Scientist: The target is the bacterial addiction module antidote protein of the HigA family: MIPENRLPTSPGEILLEEFLKPLGITQTMLATHLSIPVRRVNDIVKGKRAVSLETAQLLAGAFRTTPQFWMNAQTAHDLATHRIEVEVEPLVKVA

The starting nanobody, numbered sequentially along its chain, is: QVQLQESGGGLVQPGGSLRLSCAASGRTSGTIGSSWFRQAPGKEREFVAVAIGPRSTTFYADSVQGRFTVSRDDAKNTVYLQMNSLKPEDTAVYYCAILIPRSPYSWSVYWGQGTQVTVSA

Predicted complex (target, then binder):
């Protein structure tokens, strides 16, 4: 699931490209449906705001996904974009 | 495989009404949303209306707000577009689209073939 040399699709990009655009839903329509500020939706779409547990549950309700779908997408994106610079040796050797 | 068939188009006078239907066949369980789009000759396809989620929250393009109503009959796997107070600018081919999950990590959009609506001045 997680590419190491290509950025995984952010949850905001998934939301925009796979859900909003195919159905013709604007960010304002979604924000109204979820009863959240449109700026929160826009910031998520632009990648300026992470999908929180609350937002993942709202999106899951709206789009009949699991909340886990959105959280997994957020986690995969975060792991690809915020890699630590330190390499850590295993505590035990693996044969 | 999912197939969509629109029906209910035709020729109508300005001020008249039409009801479009979009019947879905195949594996349609879990449909997330159902949308109507339209395309007039020489123009880009444009959004008309959508029904989202199990409670069918609806949204409309500004140009049709108050005149068109989208609804769903889940037992018949059919989405409807009731078009009232029709105007010549509503003349277009009308398409339905549905979004369906295929797995926890993928989903598909399916489109109908379109039905012509003509509002003669």
């Amino acid at each position: 699931m997680i590419p190491e040399n290509r950025l995984p699709t952010s949850p905001g990009e998934i939301l925009l490209e796979e859900f909003l655009k195919p159905l013709g839903i604007t960010q304002t329509m979604l924000a109204t449906h979820l009863s959240i500020p449109v700026r929160r939706v826009n910031d998520i779409v632009k990648g300026k705001r992470a999908v929180s547990l609350e937002t993942a549950q709202l999106l899951a309700g709206a789009f009949r996904t699991t909340p886990q779908f959105w959280m997994n997408a957020q986690t995969a994106h975060d792991l690809a974009t915020h890699r630590i610079e330190v390499e850590v040796e295993p505590l035990v050797k693996v044969a | 495989q999912v197939q969509l068939q629109e029906s209910g188009g035709g020729l109508v006078q300005p001020g008249g009404s039409l009801r479009l239907s979009c019947a879905a066949s195949g594996r349609t369980s879990g449909t997330i949303g159902s949308s109507w789009f339209r395309q007039a000759p020489g123009k880009e396809r444009e959004f008309v209306a959508v029904a989202i989620g199990p409670r069918s929250t609806t949204f409309y393009a500004d140009s049709v707000q108050g005149r068109f109503t989208v609804s769903r009959d889940d037992a018949k796997n059919t989405v409807y577009l009731q078009m009232n107070s029709l105007k010549p600018e509503d003349t277009a081919v009308y398409y339905c689209a549905i979004l369906i999950p295929r797995s926890p990590y993928s989903w598909s959009v399916y489109w109908g073939q379109g039905t012509q609506v003509t509002v003669s001045a």

All structures and effects on binding here are computed, reflecting a prediction model's assessment of the interface rather than a measurement.

What happens with Ser35 to Glu and Leu99 to Val in the nanobody?

Colleague: That variant is predicted to bind far more weakly. Ser35 in CDR1 hydrogen-bonds to the backbone of target Leu23, while Leu99 in CDR3 rests against target Phe19 and Leu23. The variant has no reliable pose, but adding charge and trimming a side chain may both suit this hydrophobic patch poorly.

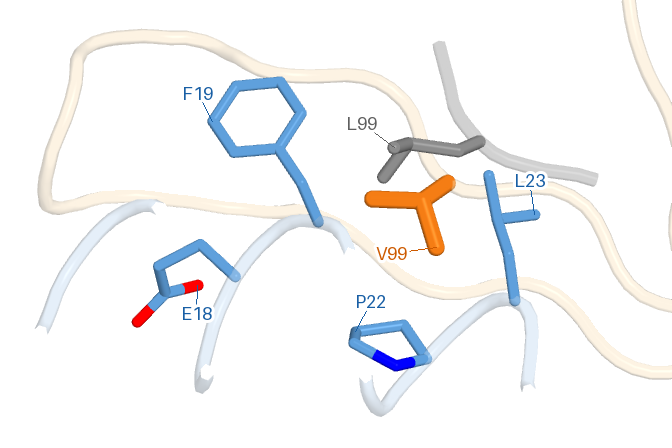
Leu99 to Val overlaid on the baseline pose, with the old side chain gray, the new one orange, and target residues, including Phe19 and Leu23, blue. Here and below, any dashes link polar atoms that lie close in one sampled model; the discussion ignores those that don't recur across predictions.

Scientist: And Ser35 to Val with Trp107 to Ile?

Colleague: It comes out far behind in the prediction, with no trustworthy placement. Valine lacks serine's hydrogen-bonding hydroxyl, and isoleucine probably cannot span target Ile14, Glu18, Phe19 and Phe69 as the CDR3 tryptophan does.

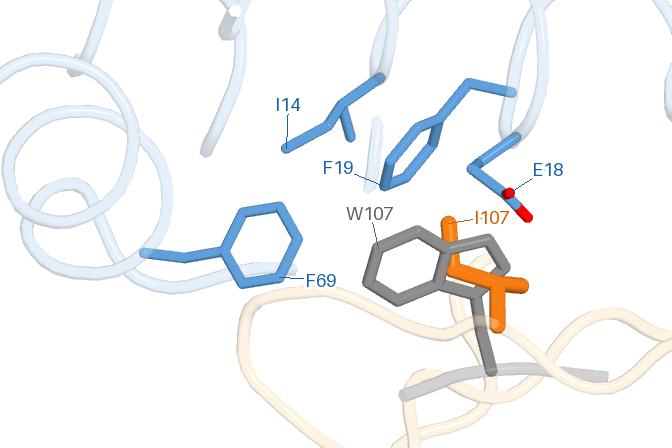
Trp107 to Ile beside target Ile14, Glu18, Phe19 and Phe69.

Scientist: What about Ile32 to Arg and Leu99 to Lys?

Colleague: Together they are predicted to impair binding severely. Ile32 in CDR1 touches target Phe19 and Phe63, so both mutations bring positive charge to nonpolar contacts. Burying it would be costly, though the new geometry is uncertain.

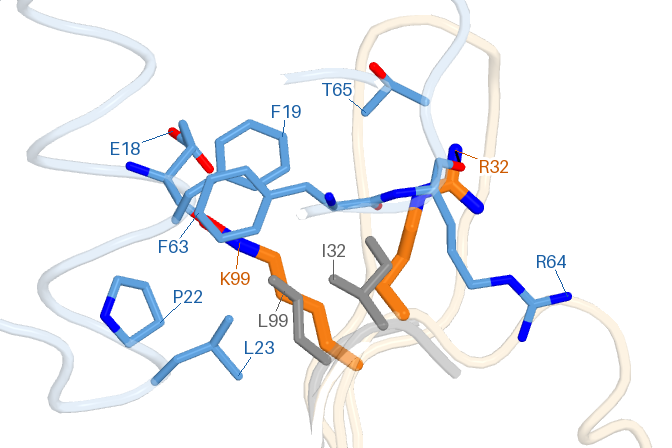
Ile32 to Arg and Leu99 to Lys near target Phe19, Leu23 and Phe63.

Scientist: How do Thr31 to Ile, Leu99 to Arg and Val109 to Ile fare?

Colleague: They make a much poorer predicted binder, with no dependable pose. In the baseline, Thr31 in CDR1 makes a backbone hydrogen bond to target Arg64, and Val109 in CDR3 meets target Pro22. I suspect the charge at 99, but its effect isn't isolated.

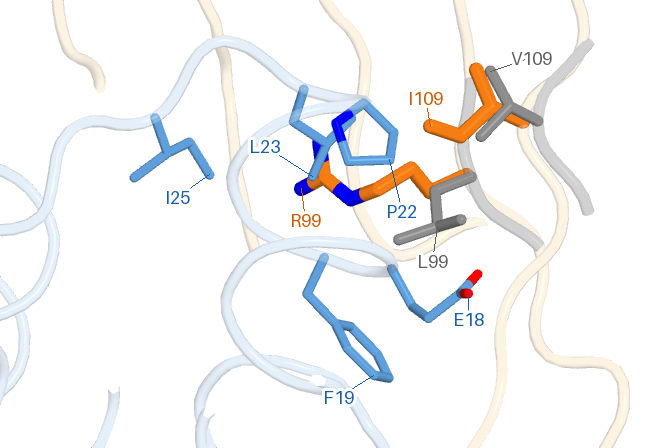
Leu99 to Arg and Val109 to Ile overlaid on the baseline pose, near target Phe19, Pro22 and Leu23.

Scientist: In CDR2, what do Thr57 to Val and Phe59 to Asp do?

Colleague: They are predicted to destabilize the complex greatly, leaving its arrangement unclear. Thr57 hydrogen-bonds to target His33, and Phe59 lies against target Met29 and His33. Valine removes the hydroxyl and aspartate the aromatic surface, and either loss could matter.

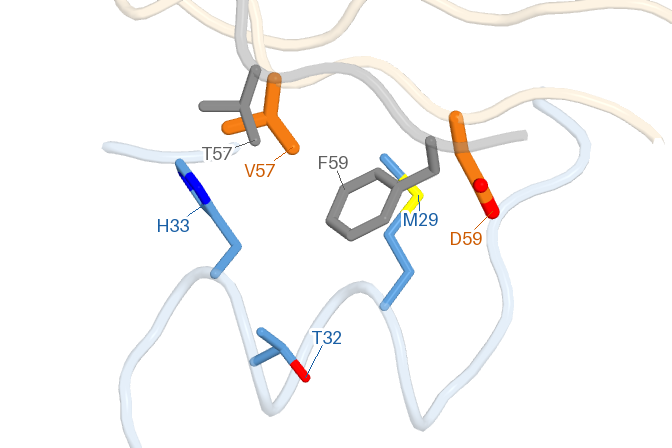
Phe59 to Asp and Thr57 to Val beside target Met29, Thr32 and His33.

Scientist: Gly33 to Tyr, Val50 to Met and Ile52 to Leu?

Colleague: That variant falls far behind in the prediction and cannot be placed reliably. Gly33 in CDR1 only grazes target Leu23, while Val50 and Ile52 in CDR2 contact target Ile25. There may be too little room for tyrosine or methionine.

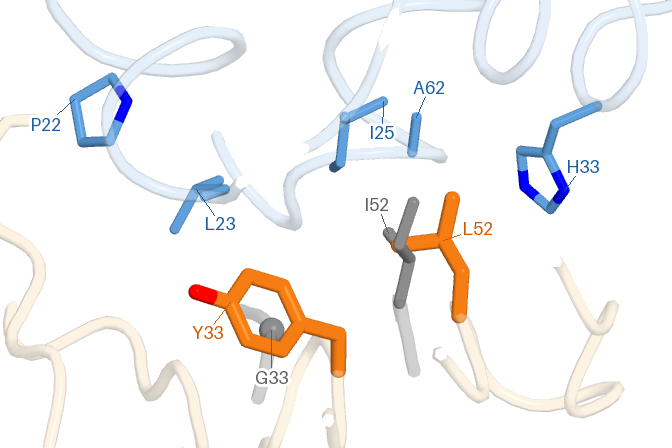
Ile52 to Leu and Gly33 to Tyr near target Leu23 and Ile25.

Scientist: What about Thr31 to Trp, Val50 to Trp and Gly53 to Asp?

Colleague: Predicted binding is much weaker, and the pose is uncertain. Tryptophan may overfill Val50's space against target Ile25, while aspartate adds bulk and charge where CDR2 skims target Ala62 and Arg64.

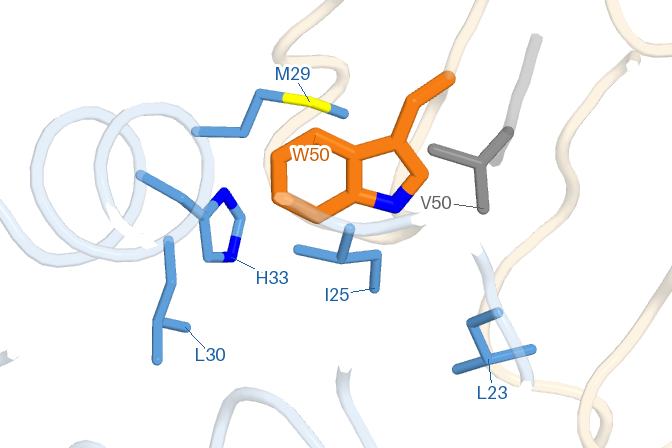
Val50 to Trp among target Leu23, Ile25 and Met29.

Scientist: And Ile52 to Leu with Pro54 to Ile?

Colleague: It comes out about level in the prediction, so the starting design remains the baseline. Leu52 keeps target Ile25 and adds Phe63, while Ile54 touches target Arg64 as proline does. Binder Tyr105 also gains target Phe69. These hydrophobic replacements seem tolerated, but the extra contacts bring no evident benefit.

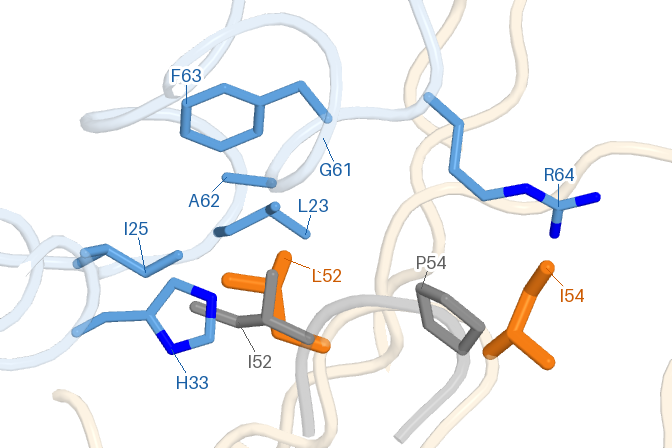
Ile52 to Leu and Pro54 to Ile near target Ile25, Phe63 and Arg64.

Scientist: Thr31 to Ser, Ser34 to Arg and Thr57 to Lys?

Colleague: This is a poorer predicted binder, without a settled pose. Ser34 in CDR1 only brushes target Leu23, where arginine may fit badly, and lysine may not reproduce Thr57's hydrogen bond to target His33.

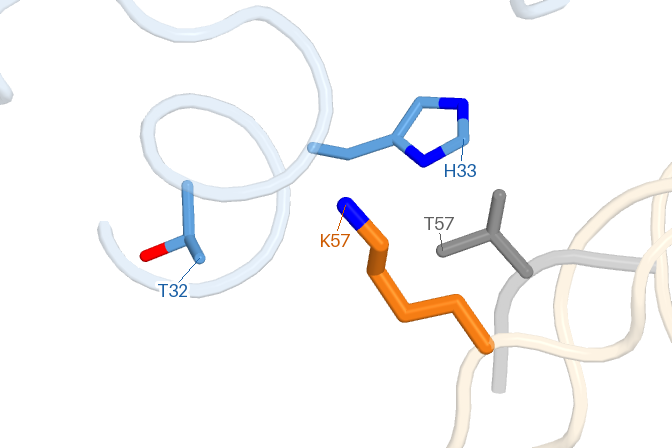
Thr57 to Lys beside target Thr32 and His33.

Scientist: How about Thr31 to Ile and Pro101 to Arg?

Colleague: The pair is predicted to improve binding and joins the baseline. Ile31 keeps the hydrogen bond to target Arg64, which uses the binder's backbone and needs no hydroxyl. Pro101 in CDR3 has no steady contact, whereas Arg101 hydrogen-bonds to the backbone of target Arg64. That bond plausibly helps, although the two mutations aren't separated.

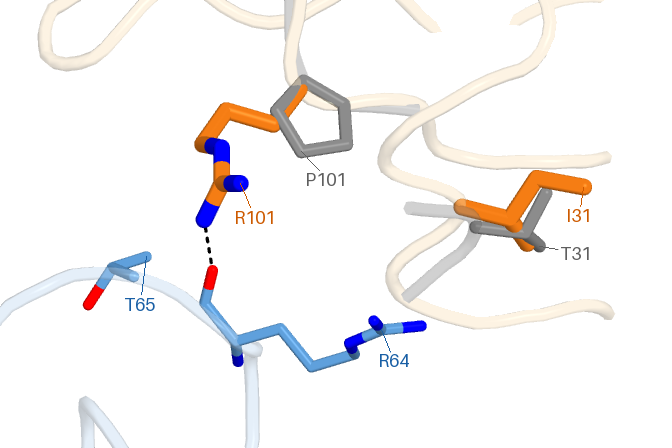
Thr31 to Ile and Pro101 to Arg beside target Arg64 and Thr65.

Scientist: From there, Phe59 to Leu, Tyr105 to Phe and Ser106 to Ala?

Colleague: They are predicted to impair binding sharply. Baseline Phe59 covers target Met29, Thr32 and His33. In CDR3, Tyr105 touches target Phe69, and Ser106 has no regular partner. Leucine may cover less than the ring, but there is no reliable structure to check.

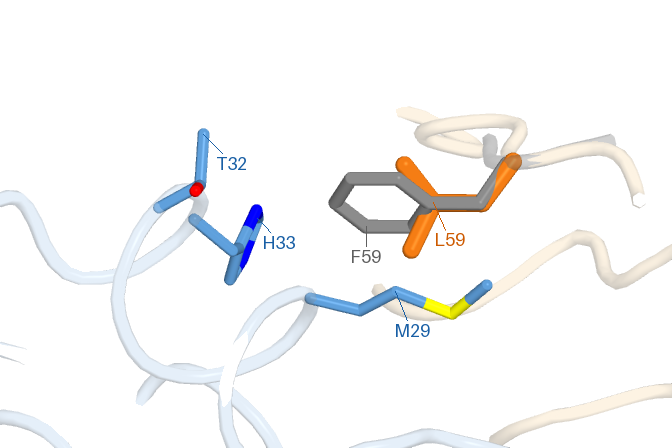
Phe59 to Leu against target Met29, Thr32 and His33.

Scientist: What do Thr57 to Tyr and Ser108 to Thr give?

Colleague: A far poorer predicted binder, of uncertain orientation. Ser108 in CDR3 makes no lasting contact, so suspicion falls on tyrosine, whose hydroxyl may sit too far out to bond with target His33.

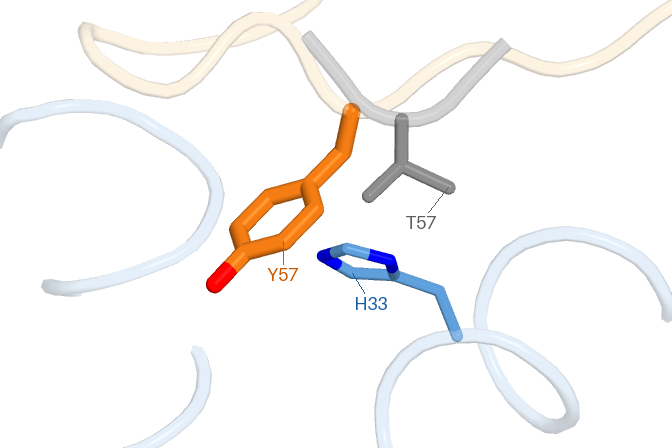
Thr57 to Tyr beside target His33.

Scientist: Gly33 to Gln, Leu99 to Phe and Trp107 to Tyr?

Colleague: The prediction puts that far behind, with no clear placement. Larger residues at 33 and 99 could crowd target Leu23. Tyrosine might also disturb Trp107's contacts, which in this baseline include a hydrogen bond to target Glu18.

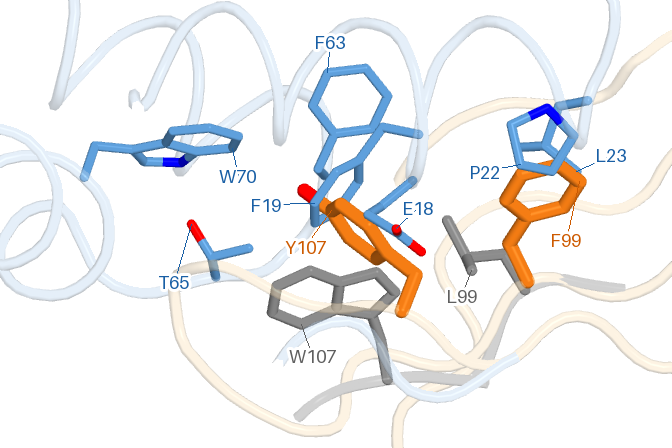
Trp107 to Tyr and Leu99 to Phe overlaid on the baseline pose, near target Glu18, Phe19 and Leu23.

Scientist: And Gly33 to Arg with Leu99 to Met?

Colleague: This variant is predicted to bind much more weakly, and its contacts are unresolved. Arginine may not fit beside target Leu23. Methionine, though hydrophobic, lacks the branched shape that leucine presents to target Phe19 and Leu23.

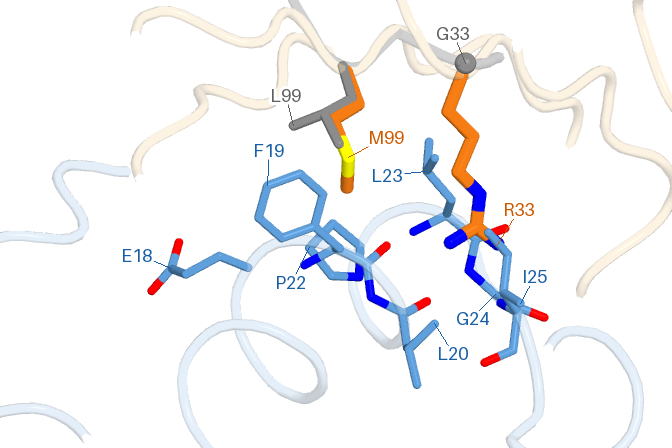
Leu99 to Met and Gly33 to Arg overlaid on the baseline pose, near target Phe19 and Leu23.

Scientist: What about Ile32 to Val, Ser56 to Gly and Trp107 to Gln?

Colleague: It comes out ahead in the prediction, and all three carry forward. Val32 keeps target Phe63 and adds Arg64, while position 56 in CDR2 has no steady contact either way. Gln107 gives up target Ile14 and Phe69 but still lies against Glu18 and Phe19, its amide suited to preserving the Glu18 hydrogen bond. Elsewhere, binder Arg101 gains target Thr65, and binder Ile52 loses target Ala62. These mixed changes don't clearly explain the gain.

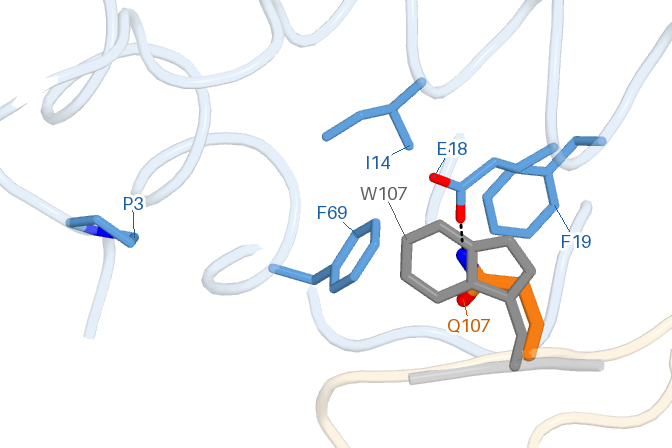
Trp107 to Gln near target Ile14, Glu18, Phe19 and Phe69.

Scientist: Ile52 to Phe and Ser108 to Gln?

Colleague: They are predicted to stabilize the complex, making this the baseline. Where isoleucine meets only target Ile25, Phe52 also reaches target His33 and Phe63. Position 108 still has no steady partner, so aromatic packing is the likelier explanation, though it isn't isolated.

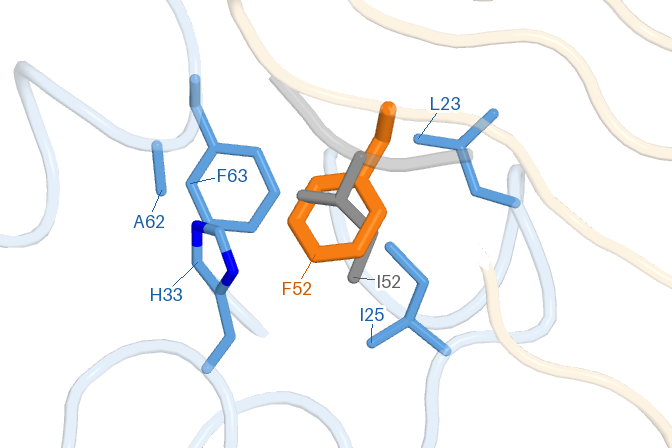
Ile52 to Phe among target Ile25, His33 and Phe63.

Scientist: How do Val32 to Ile, Phe52 to Ile and Val109 to His fare?

Colleague: They are predicted to weaken binding greatly. Ile32 adds target Phe19 and Arg64, and binder Val50 gains target Leu23, but Ile52 loses target His33 and Phe63. His109 touches target Pro22 as valine does. The lost ring at 52 or the more polar residue at 109 may outweigh the additions.

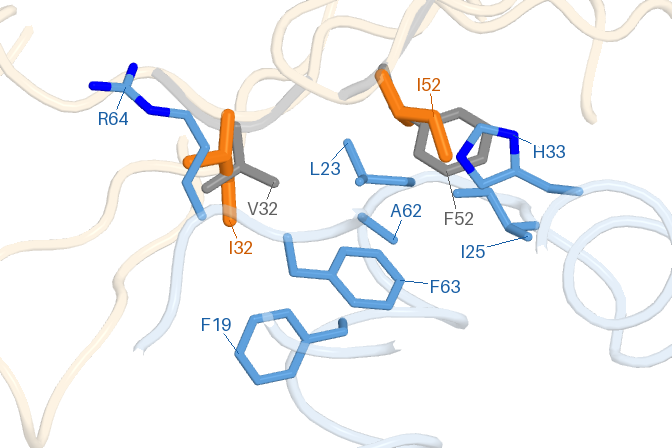
Phe52 to Ile and Val32 to Ile near target Phe19, Ile25, His33 and Phe63.

Scientist: And Ser35 to Phe with Phe52 to Tyr?

Colleague: That is a much poorer predicted binder, lacking a credible pose. Phenylalanine cannot replace serine's hydrogen bond to target Leu23 and may clash there. Tyrosine's hydroxyl could also be awkward to bury near target Ile25 and Phe63.

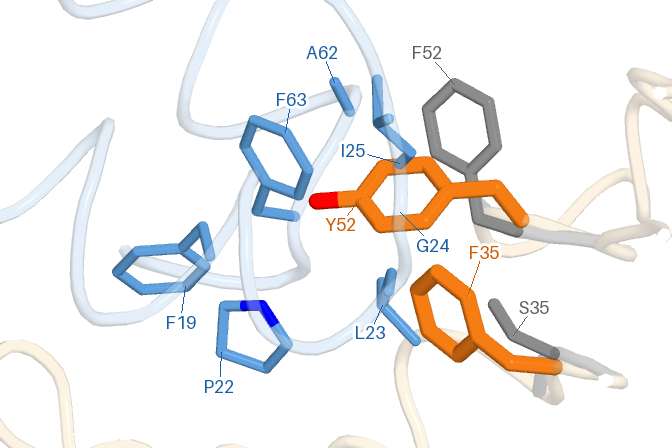
Phe52 to Tyr and Ser35 to Phe overlaid on the baseline pose, near target Leu23, Ile25 and Phe63.

Scientist: What about Gly33 to Asp, Pro54 to Met and Thr57 to Val?

Colleague: They are predicted to destabilize the complex severely, leaving the pose in doubt. Pro54 only skims target Gly61 and Ala62, so methionine's role is unclear. Aspartate puts charge near target Leu23, and valine cannot keep threonine's bond to target His33; either could hurt.

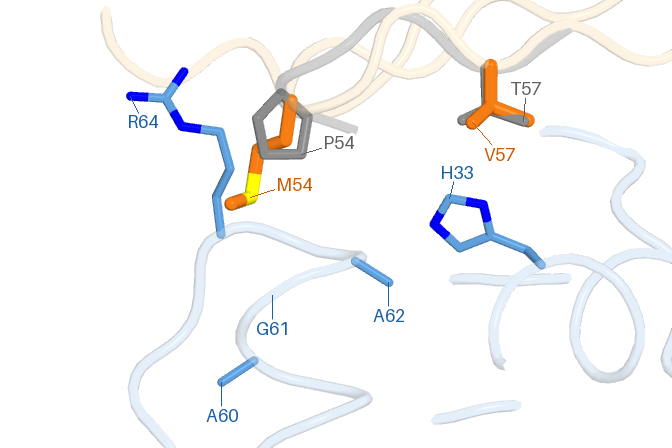
Thr57 to Val and Pro54 to Met overlaid on the baseline pose, near target His33, Gly61 and Ala62.

Scientist: Which design is best overall?

Colleague: The one carrying Thr31 to Ile, Ile32 to Val, Ile52 to Phe, Ser56 to Gly, Pro101 to Arg, Trp107 to Gln and Ser108 to Gln. It is predicted to bind far more tightly than the start, with a confidently modelled interface. Its sequence is: QVQLQESGGGLVQPGGSLRLSCAASGRTSGIVGSSWFRQAPGKEREFVAVAFGPRGTTFYADSVQGRFTVSRDDAKNTVYLQMNSLKPEDTAVYYCAILIRRSPYSQQVYWGQGTQVTVSA

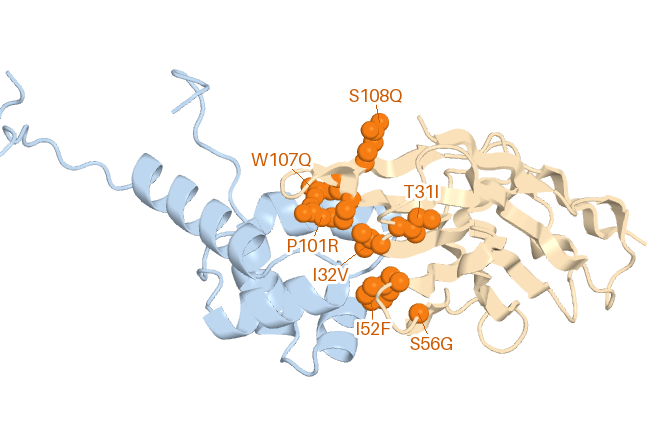
The final complex, with the target pale blue, the binder pale orange and side chains that differ from the start as orange spheres.

Scientist: So what does this target want from a binder?

Colleague: The predictions favor a closely fitted hydrophobic face. Binder Leu99 and Val109 cover target Phe19, Pro22 and Leu23, while framework Phe37 and Phe47 meet target Leu23, Gly24 and Met29. Compact Val32 and Val50 sit against target Phe63 and Ile25, and aromatic Phe52 and Phe59 both reach target His33.

They also favor specific polar partners: small hydroxyl residues at binder 35 and 57 for target Leu23's backbone and His33, a hydrogen-bond donor at 107 for target Glu18, and arginine at 101 beside target Thr65. Binder position 31 holds target Arg64 through its backbone.

They disfavor bulk or charge at binder 33 to 35, larger residues at 50, and replacing Thr57, Phe59 or Leu99. Because every variant combines mutations, each of these preferences remains an inference.